# Side-chain substitutions in a minibinder for an archaeal protein

The target was an Immunity protein 40 domain-containing protein from Euryarchaeota.

Target sequence: MNRKYGFPSYFPEILLEKAVDLKEIGIYNYAWKSDESIATVEFLANNGFIILGGDVFSLNNEVIESTGDSWYFESENIREKATIDESKEQAVSYIEKYAKKNTDEEYIYSIVFEASK

Starting minibinder: MRFDNDVPVILEKQDNGKYKATIYDEDEPEPLIGEANARIGDERVYMHVEYDGFSFNLYVPRENVIIYQ

All structures and changes in binding described here were predicted by computation, and none was measured.

## Design 1

The starting binder, the first template, received asparagine in place of Asp6 and serine in place of Asn57. Loop residue Asp6 had only grazed target Tyr28. Asn57, on strand 5, had packed against target Gly53 and Val112 and hydrogen-bonded to Asp55 and the backbone of Gly54 and Trp71.

The pair was predicted to diminish binding greatly, and no reliable complex emerged. Serine may be too short to span that network, although the loop substitution could have contributed.

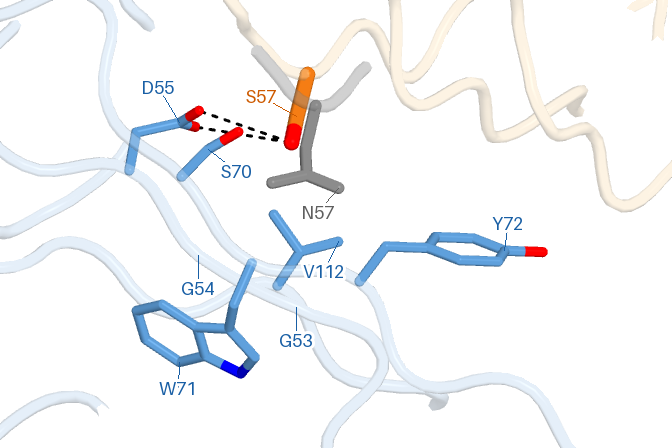
Serine in place of Asn57 near target Gly54, Asp55 and Trp71, with the old side chain gray, the new one orange and target residues blue. Each close-up shows one of several predicted models, with close polar atoms joined by dashes; the text goes by what most predictions agree on, which may be fewer bonds.

## Design 2

Isoleucine was put in place of Tyr59, a strand 5 residue that had rested on target Val112 and hydrogen-bonded to Glu114.

This was expected to reduce affinity sharply. The binder's position became uncertain, perhaps because isoleucine offers neither tyrosine's flat ring nor its hydroxyl.

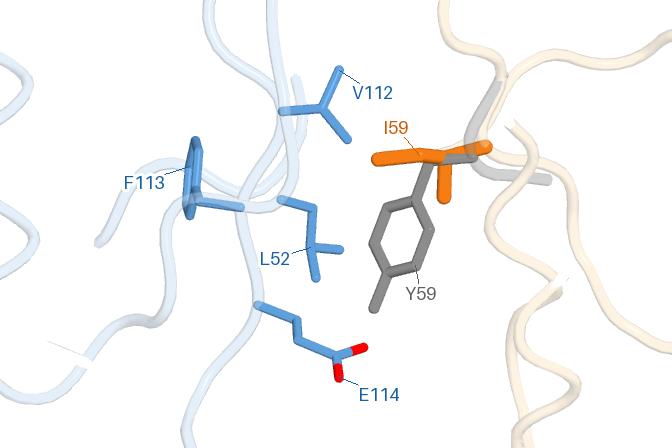
Isoleucine in place of Tyr59, laid onto the template's pose near target Val112 and Glu114.

## Design 3

This design combined leucine in place of Asn5, a loop residue that brushed target Tyr28, with tryptophan in place of Tyr59, the partner of target Val112 and Glu114.

It underperformed in silico. Leu5 found no stable contact, while Trp59 packed on target Leu52 and Val112 without bonding to Glu114. Binder Ser55 gained a backbone hydrogen bond to target Ser70, and binder Asn57 lost its packing on Gly53. The missing Glu114 bond is a plausible cause, though the substitutions were not separated here.

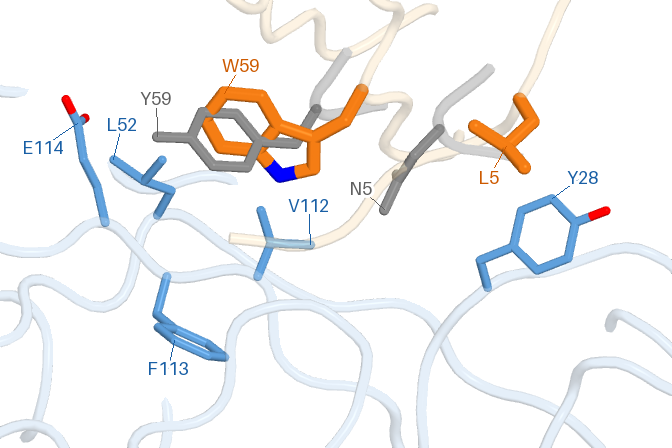
Tryptophan in place of Tyr59 and leucine in place of Asn5, with target Tyr28, Leu52, Val112 and Glu114.

## Design 4

Glutamate was introduced in place of Asp4 and arginine in place of His48. Asp4, in a loop, had lightly touched target Ile27 and Tyr28. His48, on strand 4, had hydrogen-bonded to target Ser70 and lain against Tyr72.

The result was a far poorer predicted binder, with no dependable pose. A long, flexible arginine may be unable to reproduce the compact ring's bonding and packing, but Glu4 could share the blame.

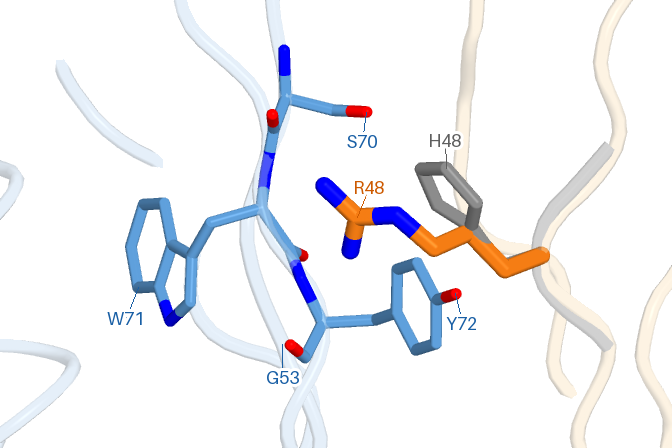
Arginine in place of His48, laid onto the template's pose near target Ser70 and Tyr72.

## Design 5

Strand 5 received threonine in place of Phe54 and arginine in place of Phe56. Phe54 had covered target Gly68, and Phe56 had scarcely reached target Asp55 and Ser70.

The design was inferior by the score. Thr54 still packed on Gly68 and Arg56 remained marginal, so the contacts do not explain the decline.

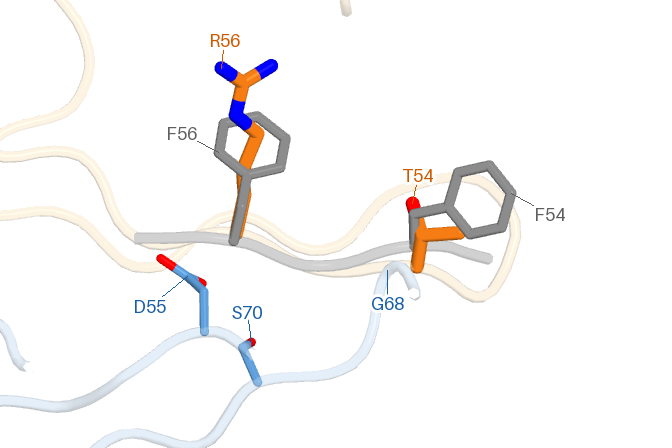
Threonine in place of Phe54 and arginine in place of Phe56, with target Asp55, Gly68 and Ser70.

## Design 6

Glutamine was tested in place of Arg39, the strand 3 residue that formed a salt bridge with target Glu114.

Predicted binding diminished greatly, and the complex could not be modelled with confidence. Shorter and uncharged, glutamine presumably gave up the salt bridge without supplying another useful contact.

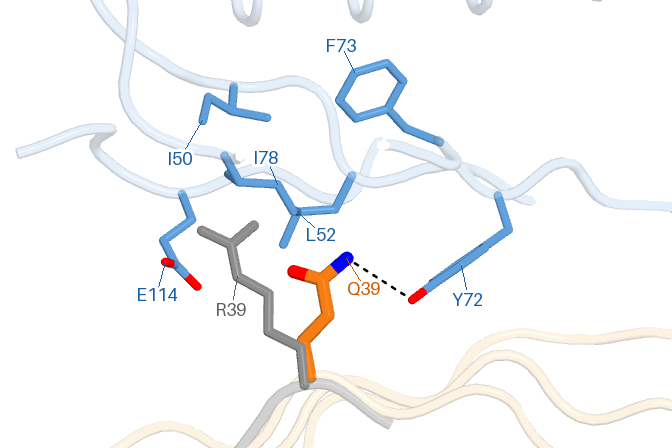
Glutamine in place of Arg39, with target Leu52, Tyr72, Ile78 and Glu114.

## Design 7

This binder carried valine in place of Arg39 and glycine in place of Phe54, residues that had engaged target Glu114 and Gly68, respectively.

It was far inferior by the score and had no trustworthy pose. Valine probably lacked the necessary reach, while glycine removed a packing surface and may have loosened strand 5. Their separate effects were unresolved.

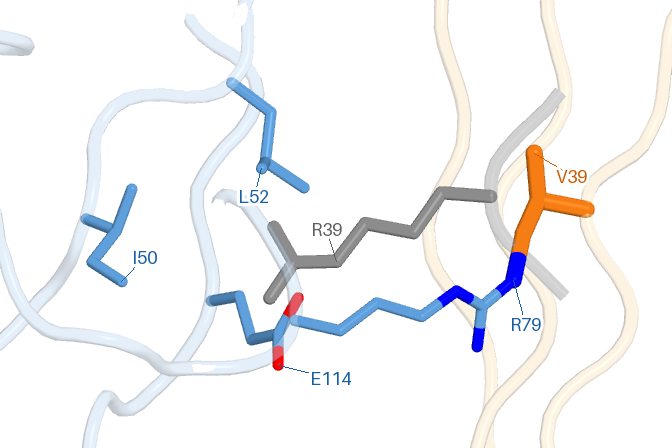
Valine in place of Arg39, with target Ile50, Leu52 and Glu114.

## Design 8

Leucine was put in place of Ser55 on strand 5. The serine had made a backbone-to-backbone hydrogen bond with target Gly68 and had also bonded to Ser70.

A large reduction in affinity was expected, and no convincing complex formed. Leucine cannot hydrogen-bond through its side chain, and its bulk may have held the backbones apart.

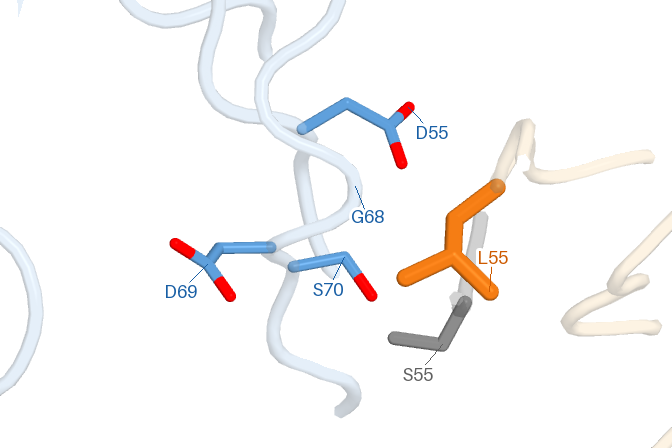
Leucine in place of Ser55, with target Gly68, Asp69 and Ser70.

## Design 9

The substitutions were tyrosine in place of Phe3, which packed on target Ile27 from a loop, and asparagine in place of Arg39, the partner of target Glu114.

The design underperformed badly in silico, with its docking unresolved. Asparagine is shorter still than glutamine, so position 39 could account for the loss. The effect of Tyr3 remained unknown.

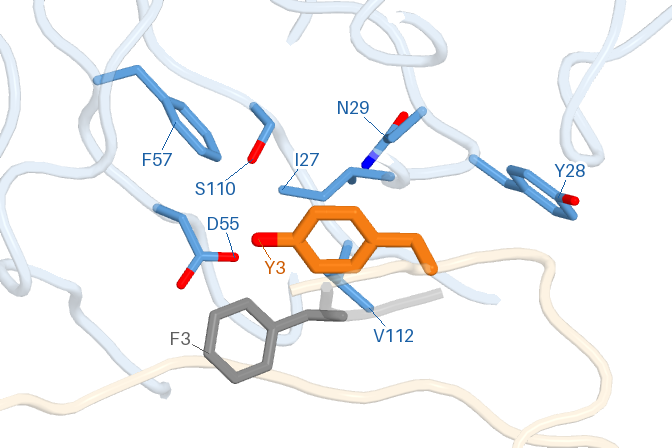
Tyrosine in place of Phe3, laid onto the template's pose near target Ile27, Tyr28 and Asn29.

## Design 10

Phenylalanine was introduced in place of Tyr46 on strand 4. The tyrosine had packed on target Leu52 and Val112 and hydrogen-bonded to the Leu52 backbone.

This was expected to enhance affinity, and the design became the template. Phe46 kept the packing and added target Tyr72, although binder Asn57 no longer packed on Gly53. Removing the hydroxyl probably let the ring settle better among these nonpolar surfaces. A hydrogen bond does not always repay the cost of stripping water from a polar group.

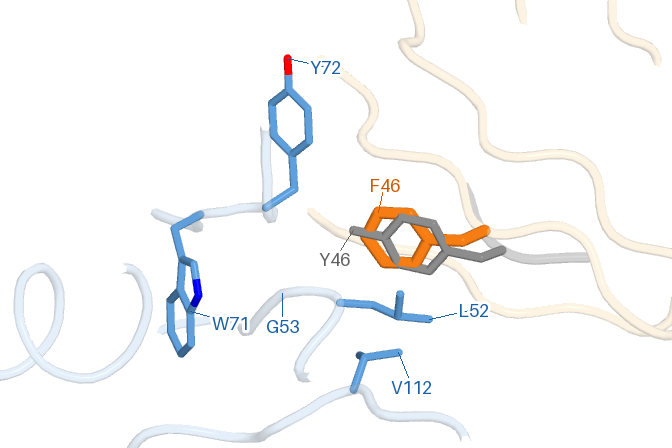
Phenylalanine in place of Tyr46, with target Leu52, Tyr72 and Val112.

## Design 11

The Phe46 template received asparagine in place of Ser55, which had hydrogen-bonded to target Ser70 and the Gly68 backbone.

This was a poorer predicted binder. Asn55 kept the Gly68 bond but now bonded to Ser70 through its backbone. Together with the leucine result, this suggested that the site favored serine's small size and well-placed hydroxyl.

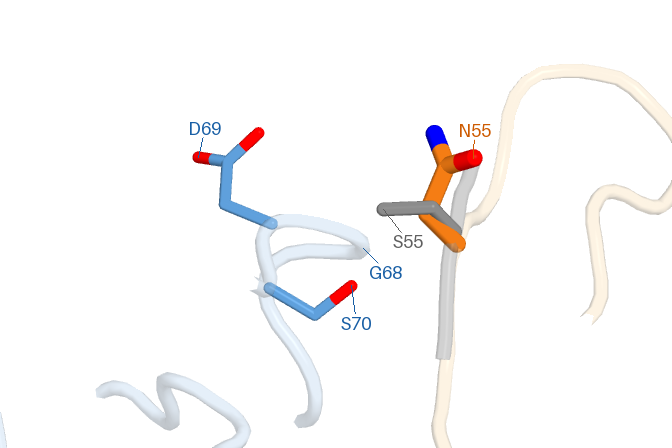
Asparagine in place of Ser55, with target Gly68, Asp69 and Ser70.

## Design 12

Tyrosine was tried in place of Arg39, which in this template packed on target Leu52 as well as pairing with Glu114.

Predicted binding was essentially unchanged, and the template was kept. Tyr39 packed on target Tyr72 and Ile78 and hydrogen-bonded to the Phe73 backbone. The salt bridge thus appeared replaceable, provided that a large side chain made other contacts.

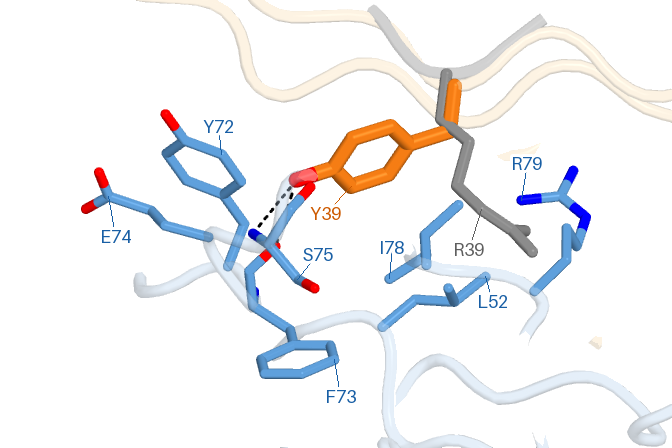
Tyrosine in place of Arg39, with target Tyr72, Phe73 and Ile78.

## Design 13

This design had lysine in place of Arg39 and glutamine in place of His48. The arginine had contacted target Leu52 and Glu114, and the histidine target Ser70 and Tyr72.

The pair was predicted to diminish binding severely, leaving no credible pose. Lysine retains the charge but lacks arginine's flat end group, and glutamine retains polarity but lacks a ring. Either loss of shape could have mattered.

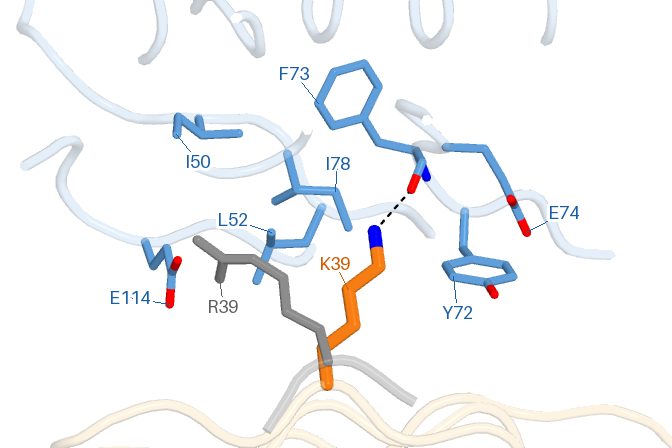
Lysine in place of Arg39, with target Leu52, Ile78 and Glu114.

## Design 14

Histidine in place of Phe46 was combined with glutamine in place of Asn57. Phe46 had packed among target Leu52, Tyr72 and Val112, while Asn57 had hydrogen-bonded to target Gly54, Asp55 and Trp71.

By the score the design was much inferior, and its placement was unreliable. A polar ring may suit the nonpolar patch poorly, and a longer amide may miss its partners, but neither effect was isolated.

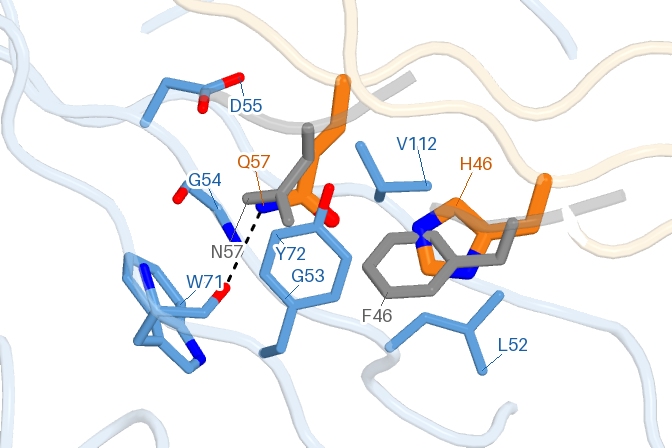
Histidine in place of Phe46 and glutamine in place of Asn57, with target Leu52, Gly54, Trp71, Tyr72 and Val112.

## Design 15

Glutamine in place of Asn57 was next examined alone. The asparagine had bonded to the backbone of target Gly54 and Trp71 and, through its own backbone, to Asp55.

This was expected to reduce affinity greatly, again without a secure pose. One extra methylene probably pushed the amide out of register with a target backbone that could not adjust. This substitution could have sufficed to explain design 14.

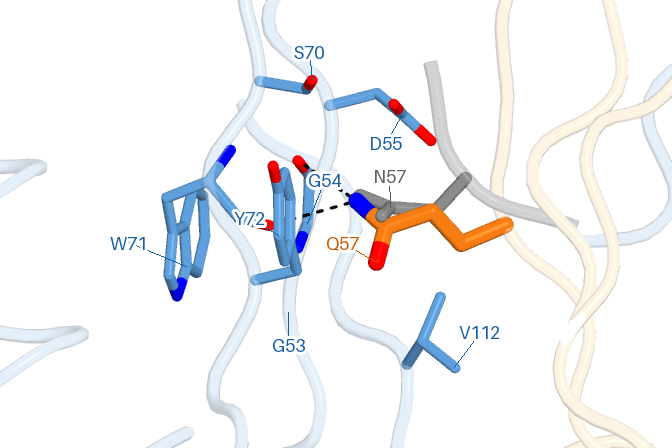
Glutamine in place of Asn57, with target Gly54, Asp55 and Trp71.

## Design 16

Tryptophan in place of Tyr59 was the sole substitution. In this template the tyrosine packed on target Leu52, Val112 and Glu114 and hydrogen-bonded to Glu114.

The design underperformed by a wide margin in silico. Trp59 packed on the same residues but lacked the hydrogen bond, and binder Asp4 lost its packing on target Tyr28. A larger ring apparently could not compensate for the hydroxyl.

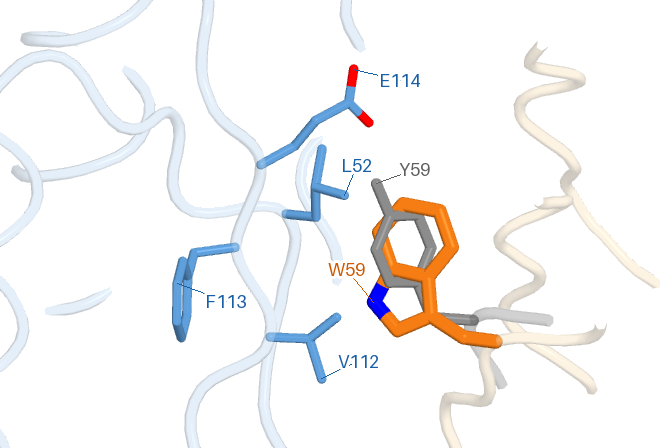
Tryptophan in place of Tyr59, with target Leu52, Val112 and Glu114.

## Design 17

Tyrosine in place of Met1 accompanied glutamine in place of Asn57. The terminal methionine had packed on target Phe113, and the asparagine had bonded to target Gly54, Asp55 and Trp71.

This was a much poorer predicted binder, with no well-defined complex. Because Gln57 alone had behaved similarly, little could be inferred about Tyr1 except that it offered no rescue.

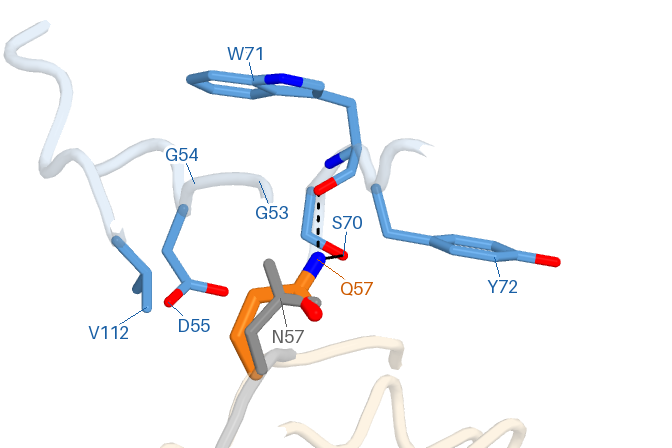
Glutamine in place of Asn57, with target Gly53, Gly54, Asp55 and Trp71.

## Design 18

The template received glutamate in place of Asp4, which packed on target Tyr28, and phenylalanine in place of Tyr59, which packed on target Leu52, Val112 and Glu114 and bonded to the last.

The combination was predicted to diminish binding. Both new residues preserved the packing, but Phe59 could not hydrogen-bond to Glu114. Glu4 may have contributed, yet the result fitted the other position 59 variants, all of which lacked the hydroxyl.

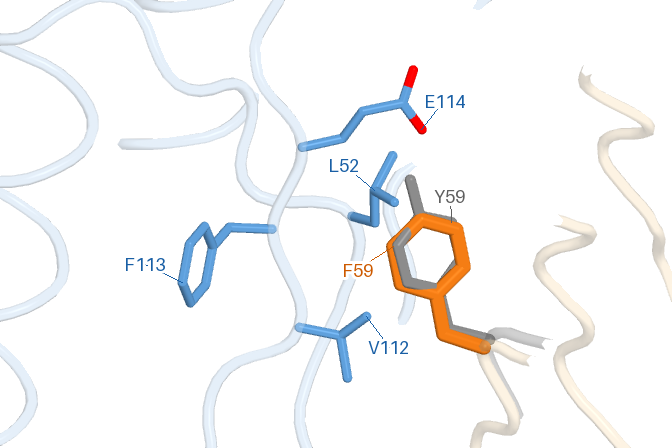
Phenylalanine in place of Tyr59, with target Leu52, Val112 and Glu114.

## Design 19

Glycine was put in place of Met1 and methionine in place of Phe54. The original residues had packed on target Phe113 and Gly68, respectively.

This design outperformed the template in silico and replaced it. Gly1 made a backbone-to-backbone hydrogen bond with target Tyr5, Met54 still covered Gly68, and binder Asp4 no longer packed on Tyr28. Glycine may have freed the terminus to approach the target backbone, or methionine may have fitted better. Neither was tested alone.

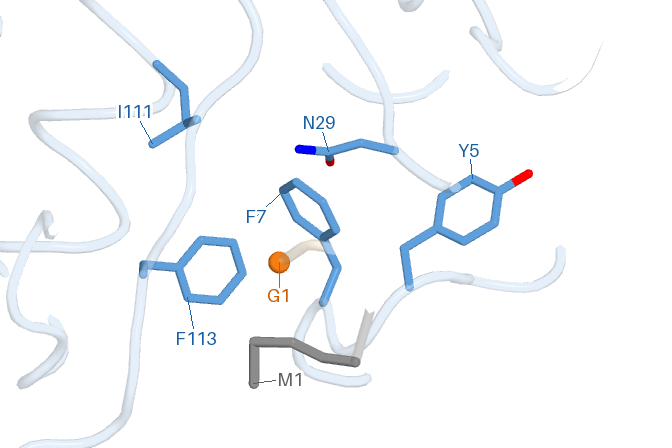
Glycine in place of Met1, with the old binder laid onto the new pose near target Tyr5 and Phe113.

## What the predictions favored

Design 19, carrying Gly1, Phe46 and Met54, was the best overall. It was a far better predicted binder than the starting sequence, and its interface was modelled with confidence.

Final sequence: GRFDNDVPVILEKQDNGKYKATIYDEDEPEPLIGEANARIGDERVFMHVEYDGMSFNLYVPRENVIIYQ

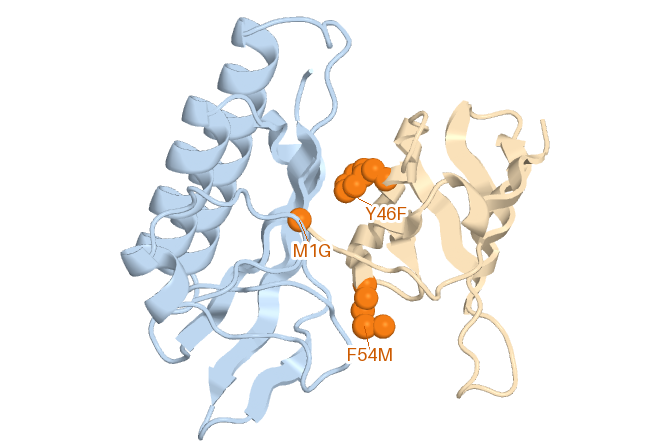
The final complex, with the target pale blue, the binder pale orange and the side chains that differ from the start as orange spheres.

The predictions favored precisely sized polar residues on binder strand 5: Asn57 against target Gly54, Asp55 and Trp71, and Ser55 against target Gly68 and Ser70. Target Leu52 and Val112 suited aromatic rings, with a nonpolar phenylalanine at binder position 46 and a tyrosine at 59 whose hydroxyl reached target Glu114.

Binder position 39 accepted large side chains with flat groups, arginine or tyrosine. In the final complex Arg39 packed on target Leu52 and Ile78 without its earlier salt bridge. Binder His48 and Asn37 both engaged target Tyr72, although His48 was changed only in combination and Asn37 was never varied.

At the edges, binder Gly1 and Met54 were favored as a pair. The final pose also gave binder Arg2 a salt bridge with target Asp55, and Phe3 a backbone hydrogen bond with target Tyr28.

The predictions argued against enlarging binder Ser55, changing the length of Asn57, giving up the hydroxyl of Tyr59, or placing a short side chain at position 39.